# Mutations in a nanobody directed at NinB

The starting nanobody covers a largely helical surface of the NinB protein from Alcaligenaceae, where charged side chains lie beside a nonpolar patch of alanine and methionine. All structures and binding effects described here are computed, not measured.

Target sequence: MDKRRIRVTPATRQMLVQAILTAPDGHYVAIQEPNRSLNQNAKLHALCGDIAAQMKWMGRQLGVEDWKRLLVDSWMRETNRMQLVPSLDGKGVVALGQQTRALGVKDMADLIESIQAFGAMNSVQWSDEPHIPGWVQQ

Starting binder: QVQLQESGGGLVQPGGSLRLSCAASGFTFSDYPMSWVRQAPGEGREWVSSITHDGKRKYYADSVKGRFTIARDNVKNTLYLLMDSLKSDDTAVYYCARSAGMMGRRSWGQGTQVTVSS

Backbone model:
């Protein structure tokens, strides 16, 4: 069973109508607004990319995924979502935090806002916004 | 439809205080972080302050830290900016902004003018 997602546009509308007319009986068709969490995840990644391109951590150039881990970890600690447990060998500590894709829509929006504030405080310029003196959040 | 309406701006002397309000409708206000952004004549927009959906975290630009306080009332669907110790550099149109929604777009109000002059 193949789940297909095609955005409704003037260019795709007639093809989508035809697909419905020829679909086997018993199949489901859903028309829904764009997935908010998918848009939020793309936004998070873009913000971390801009930070990675413009900032160093303790003098080191970190990649997008390392910056994402740092920023998400900081937010998880600030919001009491971080759970620390002993490692399996008992010699260290492992953080048991929720992954960002498990966050609800409200918490994800707050995480994104916290990262935008962090970037603004560090003079990060966002690639999906015009370059303007000061900071404009999206 | 999302609507944001700022109010409370005006003319004030240096050292004075103002309280800006932003009335929100057309969306579930308590689900979204909110921010204040300002724009001085001939300049780009400048982020001023942000607040999380539940009001528990607040963020400020260095230029306003210690002088401005952001707050929200999720019962009245209203965002506030309490501005103290105003300076001429604070002269701008102040906009209330909702974080990107389901469509990935921010929503803005019409703005309220704050003028700080002697």
């Amino acid at each position: 069973m193949d789940k297909r997602r095609i955005r409704v546009t003037p260019a795709t509308r007639q093809m989508l109508v035809q697909a419905i007319l020829t679909a086997p009986d018993g199949h489901y068709v859903a028309i829904q607004e764009p997935n908010r969490s998918l848009n939020q995840n793309a936004k998070l990644h873009a913000l971390c990319g801009d930070i990675a391109a413009q900032m160093k951590w303790m003098g080191r150039q970190l990649g997008v995924e390392d910056w994402k881990r740092l920023l998400v970890d900081s937010w998880m600690r600030e919001t009491n979502r971080m759970q620390l447990v002993p490692s399996l060998d008992g010699k260290g500590v492992v953080a048991l935090g929720q992954q960002t894709r498990a966050l609800g829509v409200k918490d994800m929006a707050d995480l994104i806002e916290s990262i935008q504030a962090f970037g603004a405080m560090n003079s990060v310029q966002w690639s999906d916004e015009p370059h303007i003196p000061g900071w404009v959040q999206q | 439809q999302v609507q944001l309406q700022e109010s409370g701006g005006g003319l004030v002397q240096p050292g004075g205080s103002l309280r800006l309000s932003c009335a929100a409708s057309g969306f579930t206000f308590s689900d979204y972080p909110m921010s204040w952004v300002r724009q001085a004549p001939g300049e780009g927009r400048e982020w001023v302050s942000s607040i999380t959906h539940d009001g528990k975290r607040k963020y400020y630009a260095d230029s306003v830290k210690g002088r401005f306080t952001i707050a929200r009332d999720n019962v009245k669907n209203t965002l506030y900016l309490l501005m103290d110790s105003l300076k001429s550099d604070d002269t701008a149109v102040y906009y209330c902004a909702r974080s990107a929604g389901m469509m990935g777009r921010r929503s803005w109000g019409q703005g309220t003018q704050v003028t700080v002059s002697s």

Numbering is sequential along each chain and follows no antibody scheme. Each trial mutates the parent sequence, the best binder so far.

## Trial 1: isoleucine in place of Met102

Met102, in the binder's CDR3 loop, grazes target Arg36 and Asn39. With isoleucine, predicted affinity falls. The variant cannot be placed reliably on the target, leaving the cause unclear.

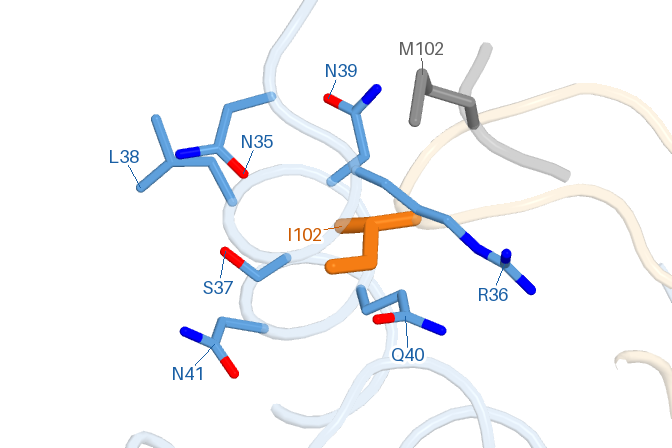
Isoleucine (orange) in place of Met102 (gray), overlaid on the parent pose near target Arg36 and Asn39 (blue). Here and below, any dashes link polar atoms that lie close in one sampled model; the text goes by what most predictions agree on, which may be fewer bonds.

## Trial 2: isoleucine in place of both Met102 and Arg106

Met102 brushes target Arg36 and Asn39, while Arg106, also in CDR3, just reaches target Gln138. For this variant, modelled affinity falls relative to the parent sequence. Its position is uncertain, and the second isoleucine does not rescue the first.

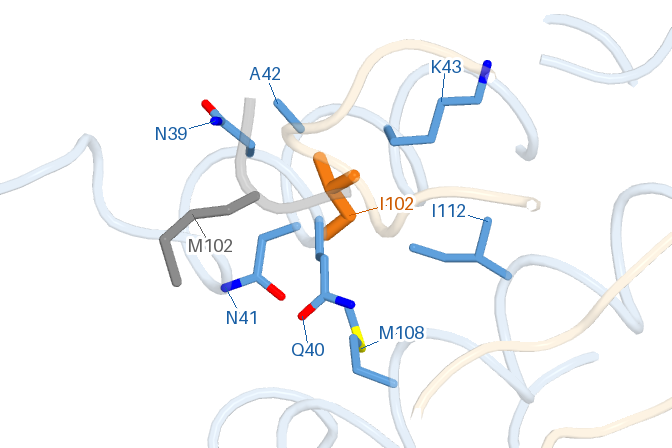
Isoleucine at 102, overlaid on the parent pose near target Asn39 and Gln40.

## Trial 3: tryptophan in place of Thr52, asparagine in place of Ser99

Thr52 in CDR2 rests against target Asp110, and Ser99 in CDR3 hydrogen-bonds to target Glu113. For the binder carrying both mutations, predicted association is disfavored. No dependable pose emerges; larger side chains may crowd the target helix.

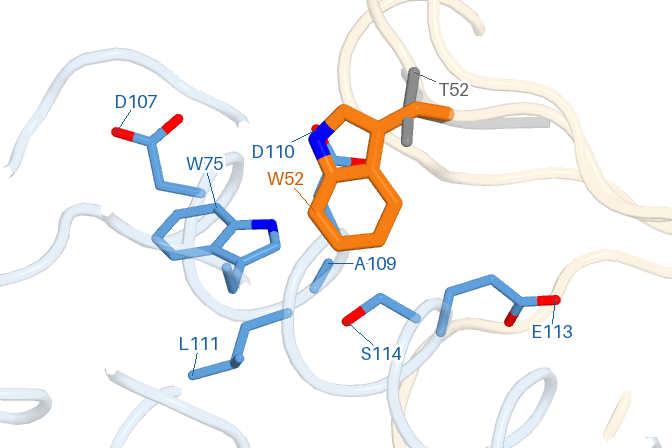
Tryptophan at 52, overlaid on the parent pose near target Asp110.

## Trial 4: leucine in place of both Pro33 and His53

Pro33 in CDR1 contacts target Ala109 and Glu113; His53 in CDR2 touches target Lys106 and hydrogen-bonds to target Asp110. With two leucines, computed affinity falls. The geometry is unresolved, but leucine's inability to form side-chain hydrogen bonds may contribute.

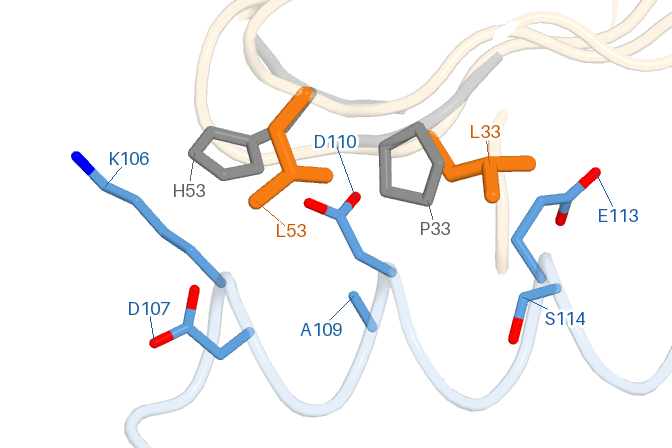
Leucines at 33 and 53, overlaid on the parent pose near target Asp110 and Glu113.

## Trial 5: valine in place of Ser99

Ser99 hydrogen-bonds to target Glu113. For the valine variant, predicted affinity falls. Its contacts are uncertain, though losing a hydroxyl beside a carboxylate is a plausible cost.

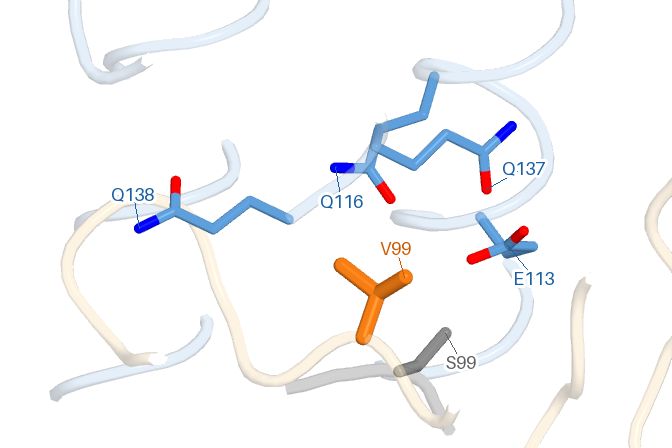
Valine at 99, overlaid on the parent pose near target Glu113.

## Trial 6: serine in place of Gly104

Gly104 in CDR3 has no lasting contact with the target. For the binder carrying serine, modelled association is disfavored. No reliable complex explains this; the loop may need glycine's backbone freedom.

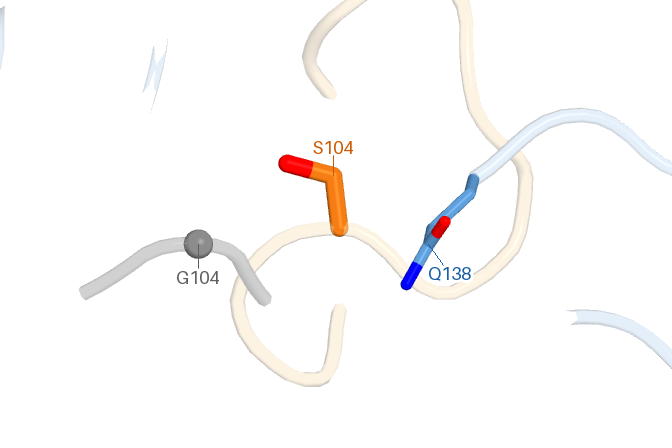
Serine at 104, overlaid on the parent pose near target Gln138.

## Trial 7: phenylalanine in place of Arg106

Arg106 only skims target Gln138. With phenylalanine, expected affinity falls. The binder's placement is unclear, and so faint an original contact does not explain the loss.

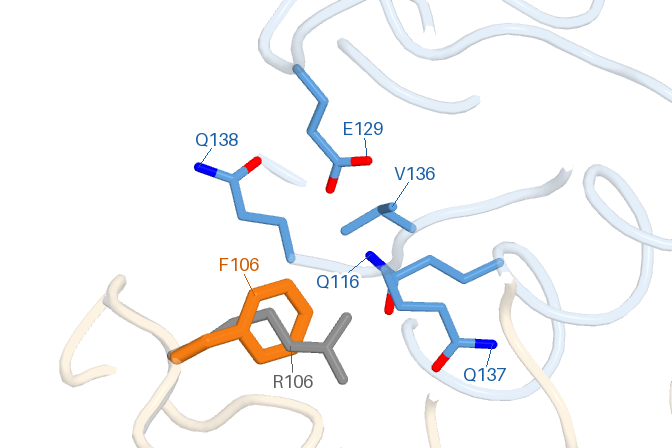
Phenylalanine at 106, overlaid on the parent pose near target Glu129 and Gln138.

## Trial 8: phenylalanine in place of Tyr59, alanine in place of Gly104

Tyr59 in CDR2 lies against target Ser114 and Ala117, whereas Gly104 has no regular partner. For this variant, computed affinity falls. The pose is doubtful, and either the missing hydroxyl or a stiffer CDR3 could be responsible.

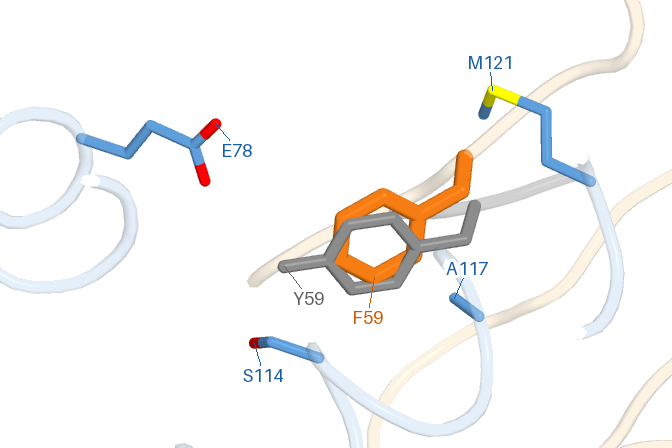
Phenylalanine at 59, with target Ser114 and Ala117.

## Trial 9: tryptophan in place of His53, isoleucine in place of Met102

His53 engages target Lys106 and Asp110, and Met102 grazes target Arg36 and Asn39. For the binder carrying both mutations, predicted association is disfavored. No clear arrangement results, and because this isoleucine is unfavorable alone, tryptophan's share is unknown.

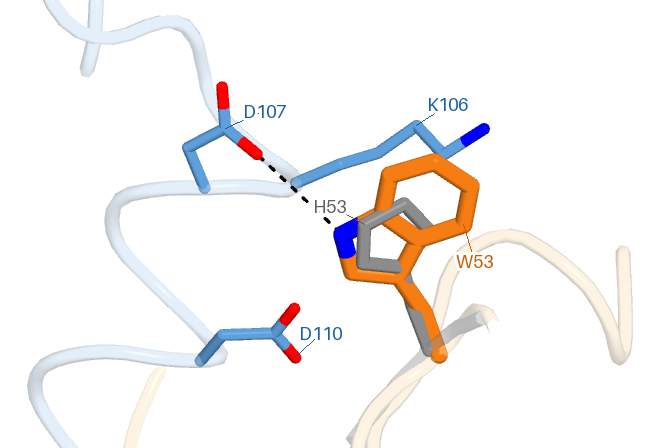
Tryptophan at 53, with target Lys106 and Asp110.

## Trial 10: threonine in place of His53, leucine in place of Arg106

His53 hydrogen-bonds to target Asp110, and Arg106 brushes target Gln138. With these mutations, modelled affinity falls. The contacts are unresolved; threonine may be too short to replace histidine, or arginine's charge may matter.

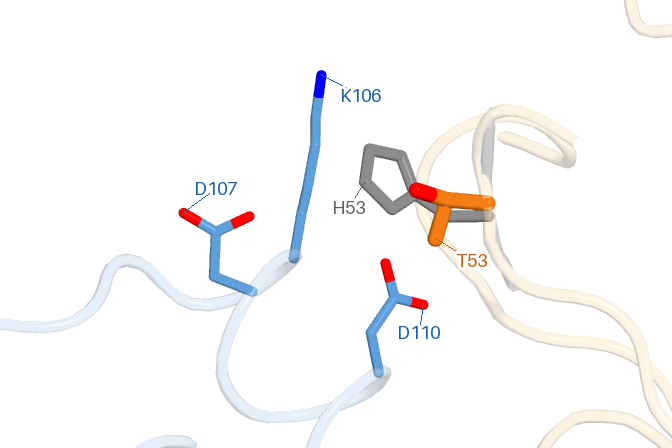
Threonine at 53, overlaid on the parent pose near target Lys106 and Asp110.

## Trial 11: glutamate in place of Gly101, aspartate in place of Met102

Both CDR3 residues lightly touch target Arg36, and Met102 also skims target Asn39. For this variant, predicted affinity rises sharply, and it becomes the parent sequence.

The binder shifts on the target. Glu101 forms a salt bridge with target Arg36 and a hydrogen bond to target Gln40, Asp102 settles against target Asn39, and binder Met103 gains contact with target Asp128. Negative charge probably suits this basic, polar patch, although neither mutation is tested alone.

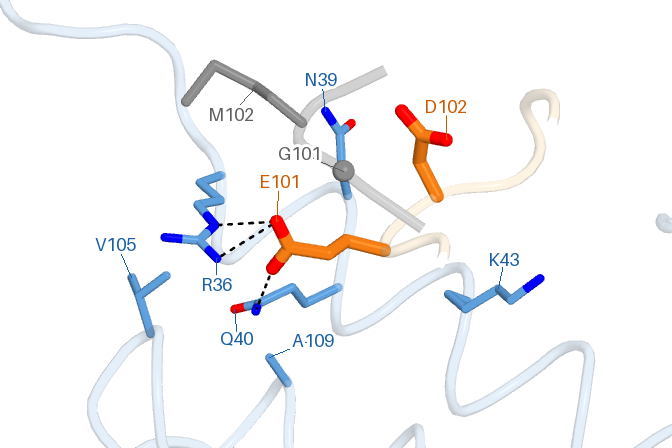
Glutamate at 101 and aspartate at 102 near target Arg36, Asn39 and Gln40, with the previous binder overlaid on the new pose.

## Trial 12: lysine in place of Arg57, aspartate in place of Glu101

Arg57 in CDR2 hydrogen-bonds to the backbone of target Glu78, while Glu101 engages target Arg36 and Gln40. For the binder carrying both mutations, computed association is about on par with the parent sequence, which is retained.

Lys57 keeps the backbone bond and also touches target Thr79. The pose shifts, Asp101 finds no stable partner, and binder Asp102 and Met103 lose their contacts with target Asn39 and Asp128. Loop charge may matter more than these particular contacts, or lysine may offset their loss.

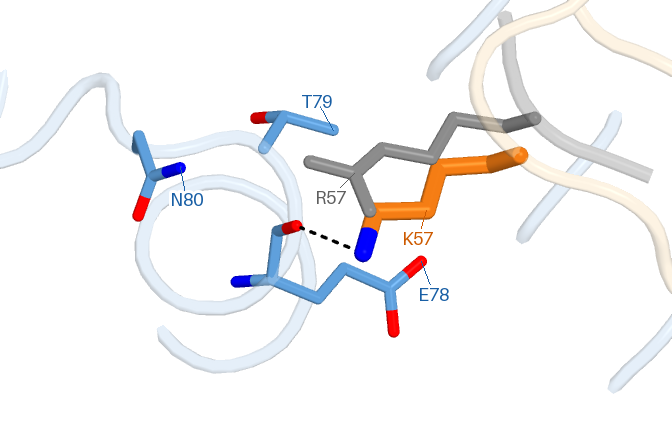
Lysine at 57, with target Glu78 and Thr79.

## Trial 13: tyrosine in place of Glu101, isoleucine in place of Arg106

Glu101 pairs with target Arg36, and Arg106 now forms a salt bridge with target Glu129. With these mutations, predicted affinity falls.

Tyr101 lies against target Gln40, Ala109 and Ile112, and Ile106 against target Pro130, while binder Trp108 loses contact with target Ile132. The new packing apparently does not repay the removal of two complementary charges.

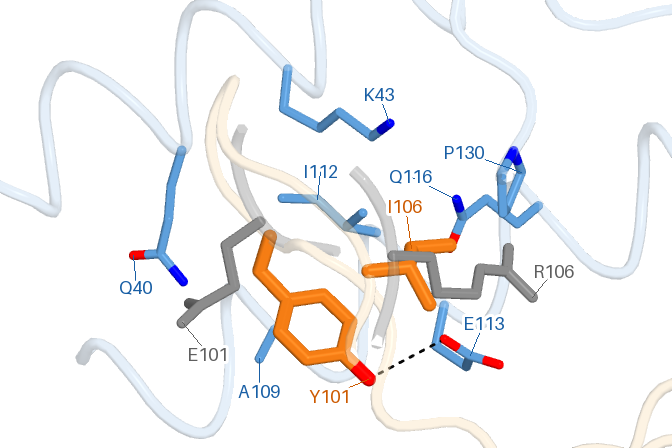
Tyrosine at 101 and isoleucine at 106, with target Gln40, Ile112 and Pro130.

## Trial 14: lysine in place of Met34

Met34 in CDR1 makes marginal contact with target Glu113. For the lysine variant, modelled affinity rises, and the mutation joins the parent sequence.

Lys34 is equally peripheral, so the effect is probably indirect. The backbone of binder Asp31 gains a hydrogen bond to target Arg36, and binder Ala100 gains packing and a backbone hydrogen bond with target Glu113. Binder Asp102 and Met103 release target Asn39 and Asp128.

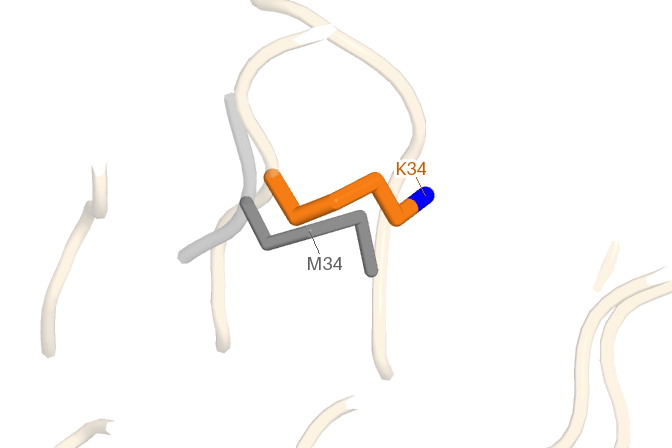
Lysine at 34, with no target residue near enough to draw.

## Trial 15: isoleucine in place of Pro33, aspartate in place of Ser50

Pro33 contacts target Ala109 and Glu113, and Ser50 in CDR2 hydrogen-bonds to that glutamate. For the binder carrying both mutations, predicted association is strongly disfavored. No trustworthy pose is found; aspartate may repel the glutamate, and losing proline may reshape CDR1.

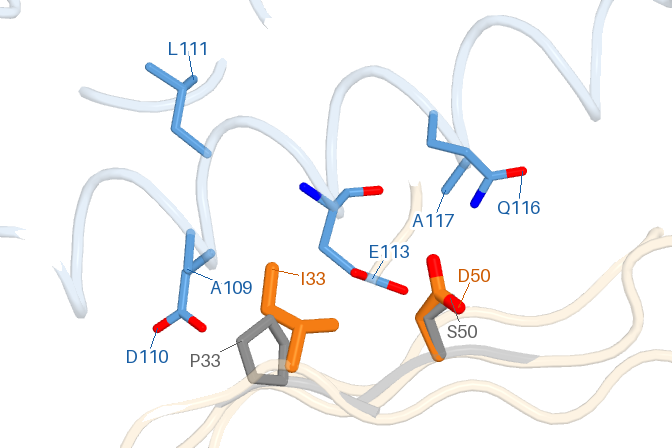
Isoleucine at 33 and aspartate at 50, overlaid on the parent pose near target Ala109 and Glu113.

## Trial 16: arginine in place of Ser50, leucine in place of Gly104

Ser50 hydrogen-bonds to target Glu113, and Gly104 now shares a backbone-to-backbone hydrogen bond with target Asp128. With these mutations, expected affinity falls steeply. The complex is poorly defined, but either position may lack room for bulk, despite arginine's complementary charge.

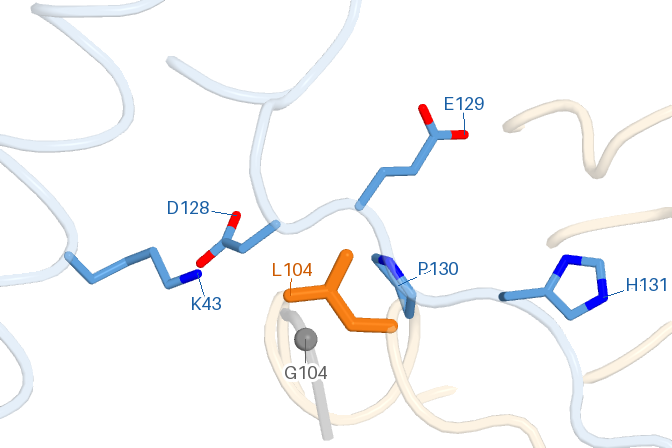
Leucine at 104, overlaid on the parent pose near target Asp128 and Glu129.

## Trial 17: arginine in place of Tyr32, leucine in place of Ser35

In CDR1, Tyr32 rests on target Arg36 and Ser35 grazes target Glu113. For this variant, computed affinity falls sharply. Its placement is uncertain; repulsion between arginines or crowding by leucine could contribute.

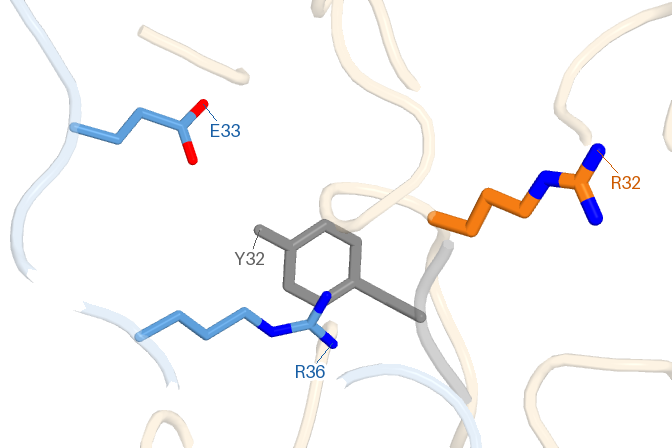
Arginine at 32, overlaid on the parent pose near target Glu33 and Arg36.

## The best design and what the target favors

The best design comes from trial 14 and carries lysine in place of Met34, glutamate in place of Gly101 and aspartate in place of Met102. It is predicted to bind far better than the starting binder, through a confidently modelled interface.

Final binder: QVQLQESGGGLVQPGGSLRLSCAASGFTFSDYPKSWVRQAPGEGREWVSSITHDGKRKYYADSVKGRFTIARDNVKNTLYLLMDSLKSDDTAVYYCARSAEDMGRRSWGQGTQVTVSS

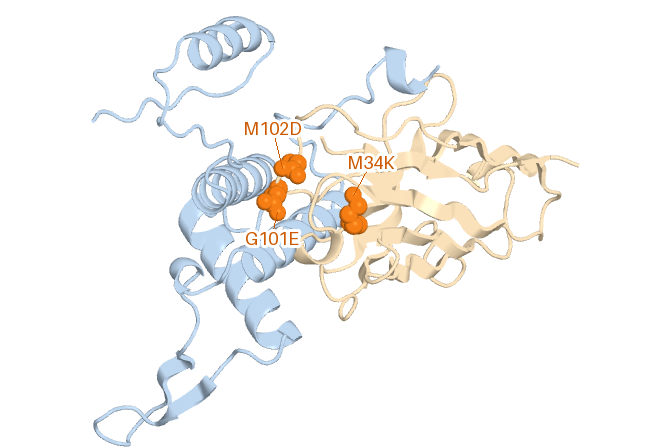
The final complex, with the target pale blue, the binder pale orange and the mutated side chains as orange spheres.

Along the target helix bearing Asp110 and Glu113, the predictions favor keeping the binder's small hydroxyl residues Ser50, Thr52 and Ser99, together with Pro33 and His53. Of these, only Ser99 is mutated alone. Binder Asp31 pairs with target Lys106, and the binder's aromatic Trp47 and Tyr59 cover the patch around target Ala117.

Near target Arg36, the predictions favor an acidic pair at binder positions 101 and 102, with Tyr32 retained and Lys34 probably helping indirectly. The target loop from Trp126 to Ile132 meets binder Met103, Gly104 and the framework residues Gln39, Arg45 and Tyr95, with Arg45 forming a salt bridge to target Glu129.

The predictions argue against replacing binder Gly104 or making Arg106 hydrophobic. On the less direct evidence of paired mutations, they also disfavor bulk or charge at position 50, bulk at 52 and positive charge at 32.